# A minibinder against a Paenibacillus GreA/GreB domain protein

The starting design is a 91-residue minibinder that lays its first helix and sixth strand against helices of the target, a Paenibacillus protein containing a transcription elongation factor GreA/GreB C-terminal domain. All structures and outcomes here are computer predictions, and none has been confirmed by experiment.

Target sequence: MNHSLLLQTSRTQLVKQLLYFDEERNGFLNHYYPGKHPQRKQAEELINRYCTVLEQLLSDYSEEKLCSSVLIGSRLDLRYLADGYIDTYTIVFPAYTDPAEGKISWLSPLGMQLLMAQRNHEYELEVPSGKISVMIDNISFENSGEVDSAV

Starting binder sequence: NIRIDVELDDNEDNDRIIRYSMFFLPAVLGGVEVERLSKDRFTIEVDASKVASLKIRVERDEDGRIVRVTVTARAADSEETETLNIRVRRR

A model of the two together, with the target as the first chain:
């Protein structure tokens, strides 16, 4: 695998995400949160924070920084601290959700909590059964961050 | 190396156009340097042997105002052409 080519392909995908959120944000939110959906404002605030993270990353881009926090397109190993069990997820745009391949939307309850989480930091996640403690052991960018089509 | 000096018309979105160009060109071409000189000006310096194509197209409305900037680039070692379409926001 050519790491240099993967790194540049990942960089291009992230630039396209940044422009997508700049130009297509309202269309995206209208599609997934029509009207005055109560979660629309929360999603918009998350987009704002994510775009700030992307700009910082793209201004001083490296593989180390690409793999230090969870982005849309990242594959991550999520370790449950209570029993050591590990789940693997890939964070994607909603159109590319695929539970059989572990691809979860960044808009899902789990995806929204994992987005921008840092590698090797401990987090408490809100799940239907209550709160659970986790750590993200590994992050890799799998070029799974293609933006939704503008619909 | 080739050096390309770009000067945009006075436009309230020049900051966006330059900023997205500064993110995009290094992502596609690799090893290119883009330096911002002012609110309207930036330079691109690139090893010509690493570039297959680089095009910057400007679309204008009937009043001569920029409405879209399209940056198209392909690295010499790539079969894929990448395109970034920046729509100018009106305020």
């Amino acid at each position: 695998m050519n790491h240099s080519l993967l790194l540049q392909t990942s960089r291009t995908q992230l630039v396209k995400q940044l422009l997508y959120f700049d130009e297509e944000r309202n269309g995206f939110l209208n599609h997934y949160y029509p009207g005055k959906h109560p979660q629309r404002k929360q999603a918009e605030e998350l987009i704002n924070r994510y775009c700030t993270v992307l700009e910082q990353l793209l201004s001083d881009y490296s593989e180390e920084k690409l793999c230090s926090s969870v982005l849309i397109g990242s594959r991550l190993d999520l370790r449950y601290l209570a029993d050591g069990y590990i789940d693997t997820y890939t964070i994607v745009f909603p159109a590319y959700t695929d539970p059989a391949e572990g691809k979860i939307s960044w808009l899902s309850p789990l995806g929204m909590q994992l987005l921008m989480a840092q590698r090797n930091h401990e987090y408490e996640l809100e799940v239907p059964s209550g709160k659970i403690s986790v750590m993200i052991d590994n992050i890799s960018f799998e070029n799974s961050g293609e933006v939704d089509s503008a619909v | 190396n080739i050096r390309i000096d770009v000067e945009l018309d006075d436009n309230e979105d020049n900051d966006r156009i330059i900023r997205y160009s500064m993110f995009f060109l290094p992502a596609v071409l690799g090893g290119v340097e883009v330096e911002r000189l002012s609110k309207d000006r930036f330079t691109i310096e690139v090893d010509a042997s690493k570039v297959a194509s680089l095009k910057i197209r400007v679309e204008r409305d009937e009043d001569g105002r920029i409405v879209r900037v399209t940056v198209t680039a392909r690295a010499a070692d790539s079969e894929e052409t990448e395109t970034l379409n920046i729509r100018v926001r009106r305020r």

From the binder's helix, Y20, F23 and F24 cover a hydrophobic patch formed by target V15, L18, L19 and L58, while A27 rests against target R11 and T12. From the strand, L84 meets target L19 and E82 pairs with target K16. Binder R16, R87 and R89 form salt bridges with the target's acidic stretch of D22, E23 and E24.

Every replacement is in the binder. Each mutant is made from, and compared with, the template, meaning the best design so far.

## The sixth strand

Q: Binder T83 only grazes target K16. Is the T83Q mutant predicted to be a worse binder than the starting design?

A: No, it is predicted to bind better, and it becomes the template. Q83 still only grazes K16, but binder R87 gains a hydrogen bond to the backbone of target E23. The benefit may be indirect, through a small adjustment of the strand.

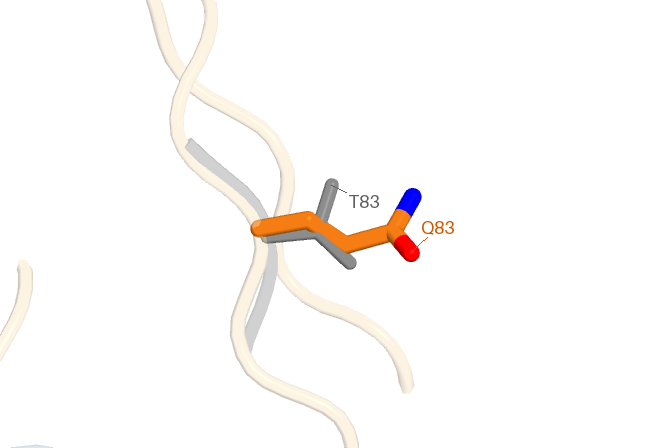
T83Q, with no target residue near enough to draw; close-ups show the old side chain in gray, the new one in orange and target residues in blue. These views use one predicted model apiece and draw its polar contacts as dashes; the text follows the consensus of the predictions, so the two can differ.

Q: Binder E82 lies against target T12 and forms a salt bridge with K16. Is binding expected to be tighter or looser after E82P?

A: Far looser in the prediction, which finds no reliable docking arrangement. Proline has neither the charge to pair with K16 nor a backbone NH, so both the salt bridge and the local structure probably suffer.

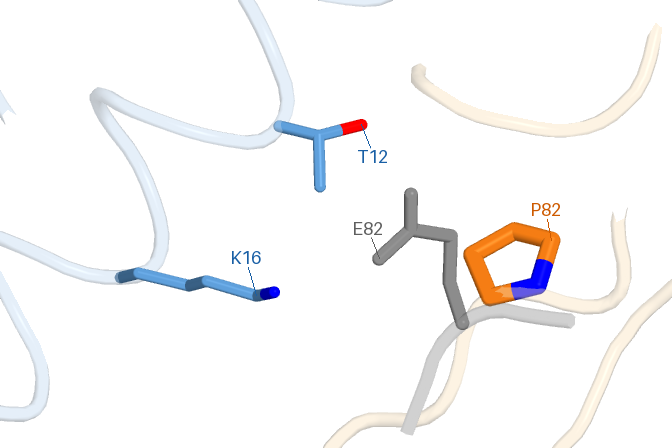
E82P with target T12 and K16.

Q: Binder I86 brushes target L19 and E23. What does I86Y do to the modelled interaction?

A: It loosens the modelled interaction greatly, leaving the binder's placement uncertain. A large aromatic ring may not fit where the compact isoleucine sits.

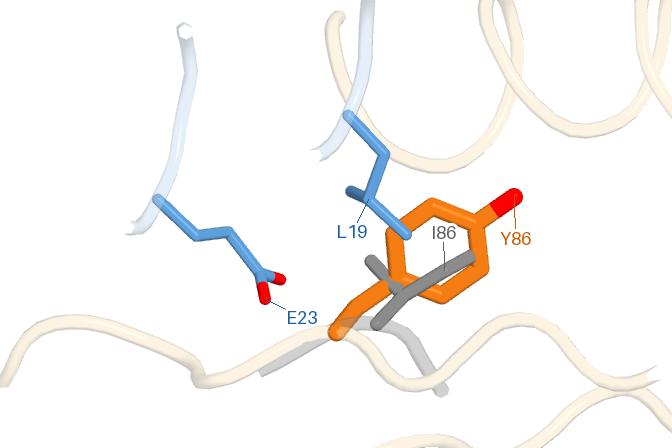
I86Y with target L19 and E23.

## The first helix and its surroundings

Q: Binder F23 packs against target V15, L18, E55 and L58. A27 contacts target R11 and T12, and the backbones of A27 and V28 hydrogen-bond to target Q8. R87 has hydrogen bonds to target E23 and salt bridges to E23 and E24. How would F23S, A27W, V28Q and R87H together change the interaction?

A: They are predicted to weaken it severely, and no dependable complex emerges. Serine gives up hydrophobic bulk, tryptophan may crowd the helix, and histidine is usually uncharged. The blame cannot be assigned to any one replacement.

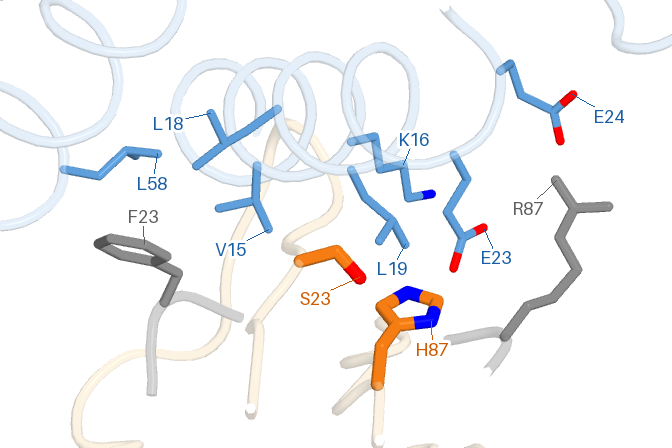
F23S and R87H, overlaid on the template's pose, with target V15, K16, L18, L19, E23, E24 and L58.

Q: Binder Y20 lies across target L18, L19 and D22, hydrogen-bonding to D22 and the L18 backbone. V58 has no lasting target contact, Q83 grazes target K16, and N85 grazes target L19 and E23. Is combining Y20Q, V58L, Q83T and N85S deleterious to predicted binding?

A: Yes, it is predicted to be highly deleterious, and the binder cannot be placed with confidence. Losing the tyrosine ring is a plausible cause, but the mutant also undoes the earlier gain at position 83, and the effects are not separated.

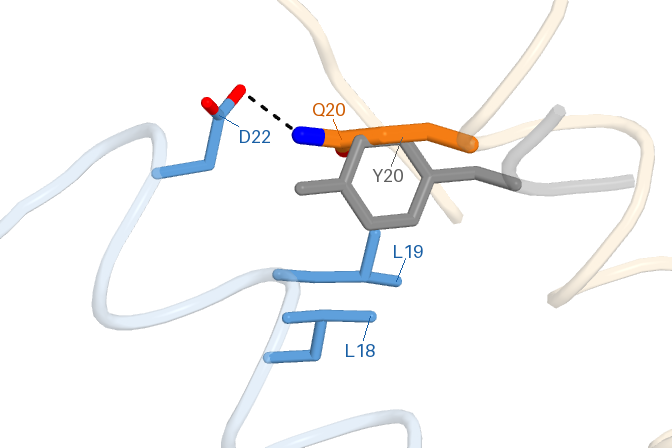
Y20Q with target L18, L19 and D22.

Q: Binder P26, in the helix, makes only slight contact with target R11. Is the P26L mutant a weaker or stronger predicted partner?

A: Much stronger, it appears from the prediction, and it becomes the template. L26 merely brushes target Q8 and R11, and binder A27 loses a backbone hydrogen bond to target T12, so the contacts do not explain the gain. Leucine may support the helix better than proline, which interrupts helical hydrogen bonding.

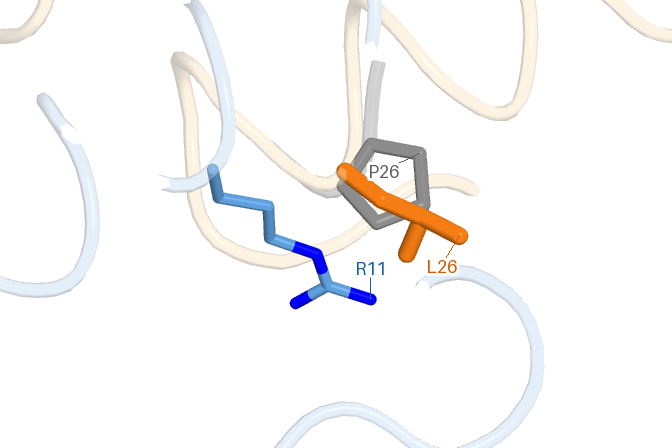
P26L with target R11.

Q: Binder F23 rests on target V15, L18 and L58. Is the F23Y mutant predicted to be a worse binder than the template?

A: Yes, it is predicted to bind worse. Y23 meets the same residues, so the difference probably lies in the added hydroxyl, which is costly to bury among hydrocarbon side chains.

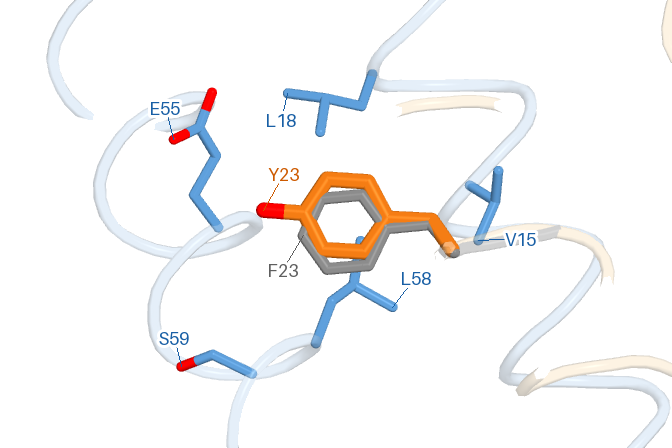
F23Y with target V15, L18, E55, L58 and S59.

Q: Binder Y20 covers target L18 and L19 and hydrogen-bonds to D22. Should binding be tighter or looser after Y20A?

A: Far looser by prediction, with no trustworthy bound structure. This single replacement shows how much the model depends on Y20. Alanine presumably can neither cover the leucines nor reach the aspartate.

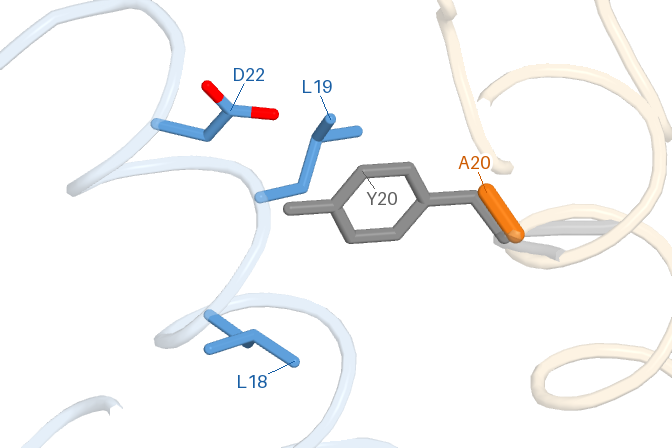
Y20A, overlaid on the template's pose, with target L18, L19 and D22.

Q: Binder Y20 contacts target L18, L19 and D22, L26 brushes target Q8 and R11, A27 sits against target R11 and T12, and R87 engages target E23 and E24. What do Y20L, L26I, A27S and R87M together do to the modelled interaction?

A: They loosen the modelled interaction sharply, and the docking becomes unreliable. Leucine and methionine keep some hydrophobic bulk but lack the hydroxyl and charge that face the target's acids. That is a likely contributor, though the other replacements may also matter.

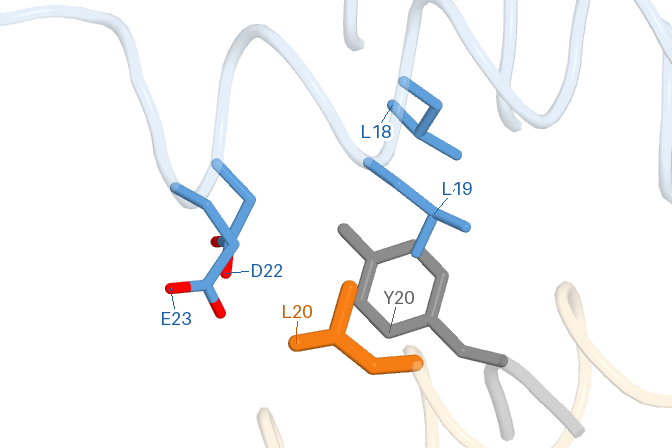
Y20L with target L18, L19, D22 and E23.

## The periphery

Q: Binder S21 and M22 in the helix, R36 in the second strand and A75 in the fifth make no consistent contact with the target. How would S21I, M22H, R36Q and A75H together change the interaction?

A: They are predicted to strengthen it, and this mutant becomes the template. The new side chains make no consistent target contact either, so the contacts offer no explanation. An effect on the binder's own fold is possible, and the credit belongs to the set.

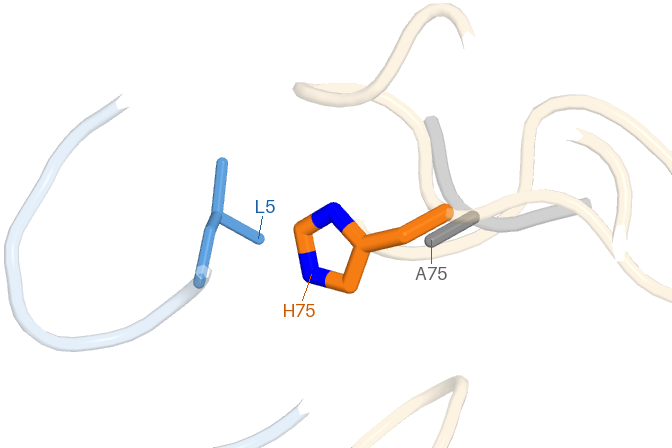
A75H with target L5.

Q: Binder N85 lightly touches target L19 and E23. Is N85Q deleterious to predicted binding?

A: No, it is predicted to be about neutral, and the template keeps N85. Q85 makes the same light contacts, which suggests that a slightly longer amide matters little here.

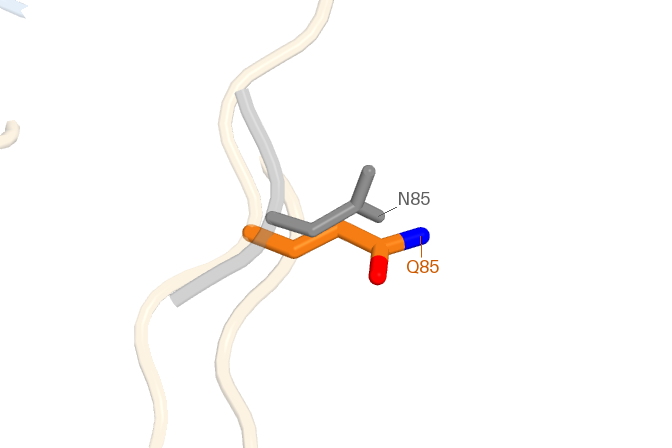
N85Q, with no target residue near enough to draw.

## Where helix and strand meet the target

Q: Binder F23 sits on target V15, L18 and L58, A27 on target R11 and T12, and L84 on target L19. R89 has a salt bridge and a hydrogen bond to target D22. Is a mutant with F23R, A27L, L84I and R89K a weaker or stronger predicted partner?

A: Far weaker, the prediction suggests, with no credible binding arrangement. Arginine brings a charge to a hydrophobic patch and leucine may be too large at position 27, but neither is tested alone.

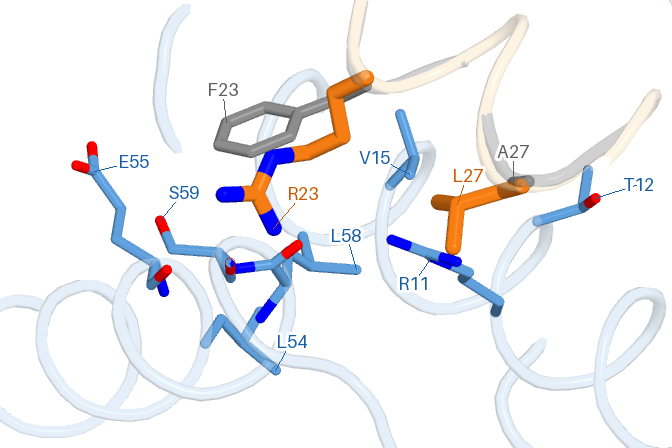
F23R and A27L, overlaid on the template's pose, with target R11, T12, V15, L54, E55, L58 and S59.

Q: Binder L84 packs against target L19. Is the L84F mutant predicted to be a worse binder than the template?

A: Yes, it is predicted to bind far worse, even though F84 reaches target V15 and K16 as well as L19. The ring probably crowds a space that suits leucine, so wider contact need not mean a better fit.

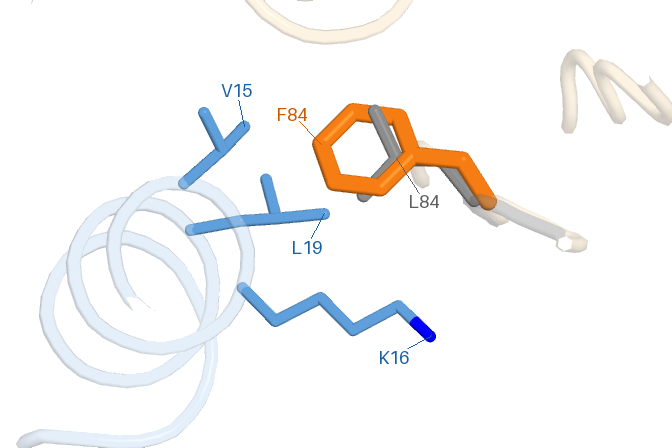
L84F with target V15, K16 and L19.

Q: Binder R19 forms a salt bridge with target E55, E82 contacts target T12 and K16, Q83 grazes that same K16, and R89 pairs with target D22. Is binding expected to be tighter or looser after R19L, E82P, Q83E and R89K?

A: Far looser in the prediction. The salt bridges to target E55 and K16 disappear, P82 only skims target T12, and binder A27 no longer packs against T12. E83 still grazes K16, and K89 preserves the bonds to D22. The lost charge pairs are likely contributors, consistent with the result for E82P alone.

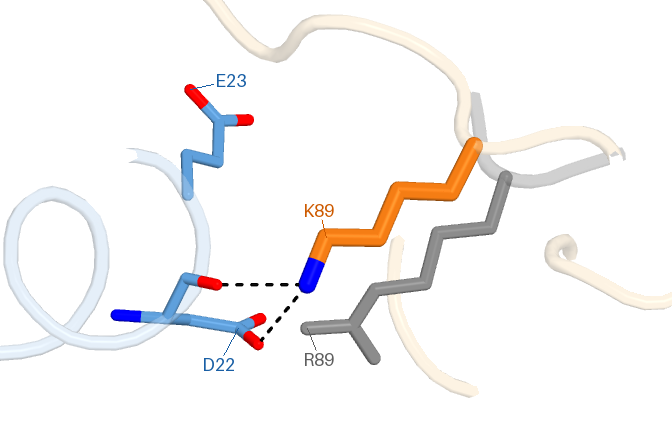
R89K with target D22 and E23.

Q: Binder Y20 contacts target L18, L19 and D22, H75 has no lasting target contact, E82 meets target T12 and K16, and Q83 grazes K16. What do Y20M, H75L, E82N and Q83D together do to the modelled interaction?

A: They loosen the modelled interaction drastically, and no convincing complex is found. Methionine lacks tyrosine's ring and hydroxyl, and asparagine lacks glutamate's charge. Either loss could matter, as could the other replacements.

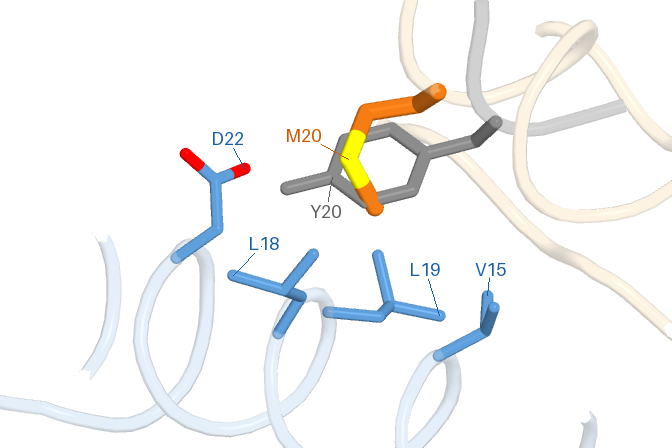
Y20M with target V15, L18, L19 and D22.

Q: Binder L26 brushes target Q8 and R11. How would L26F change the interaction?

A: It is predicted to weaken it. F26 packs more fully against R11, so the contacts alone do not account for the loss. Leucine may suit the helix better than either a bulky aromatic or the original proline.

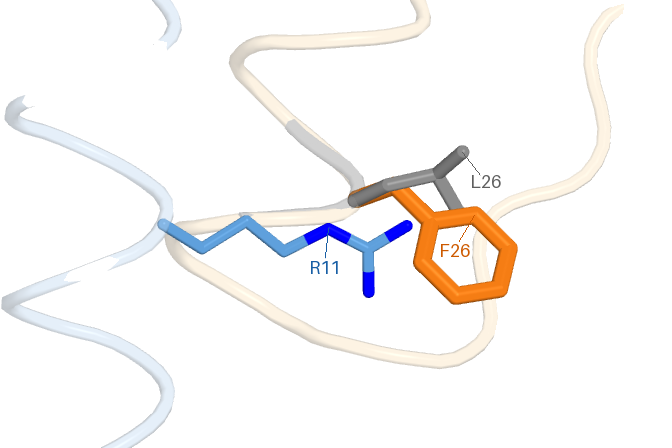
L26F with target R11.

## The whole interface

The best design carries T83Q, P26L, S21I, M22H, R36Q and A75H. It is predicted to bind far better than the starting design, and its interface is modelled with confidence.

Final binder sequence: NIRIDVELDDNEDNDRIIRYIHFFLLAVLGGVEVEQLSKDRFTIEVDASKVASLKIRVERDEDGRIVRVTVTARHADSEETEQLNIRVRRR

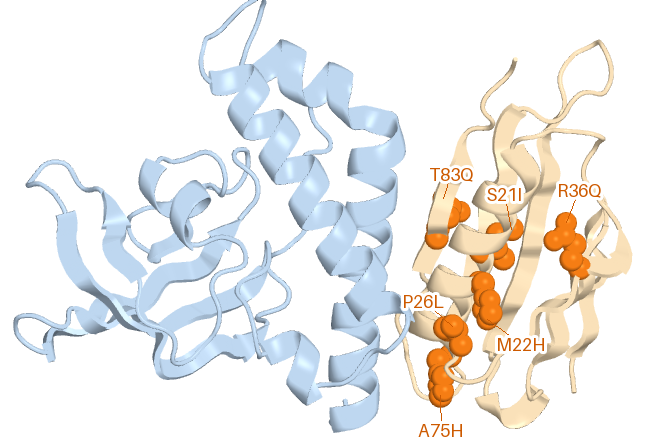
The final complex, with the target in pale blue, the binder in pale orange and side chains that differ from the start as orange spheres.

The predictions favor a closely fitted hydrophobic center. Binder position 20 needs tyrosine to cover target L18 and L19 and hydrogen-bond to D22, while position 23 prefers phenylalanine to tyrosine against target V15, L18 and L58. Medium aliphatic side chains, binder L84 and I86, suit target L19. The small A27 fits against target R11 and T12, although it is never replaced alone.

Around that center, the favored design matches charges: binder E82 with target K16, binder R19 with target E55, and binder R16, R87 and R89 with the target's D22 to E24 stretch. Among these, only E82 is tested singly.

The predictions disfavor trimming Y20, aromatic rings at binder positions 26, 84 and 86, and proline at 26 or 82. The gains come from positions with little or no target contact, so the predictions favor preserving the central contacts and refining the residues that support them, as with leucine at 26 and glutamine at 83.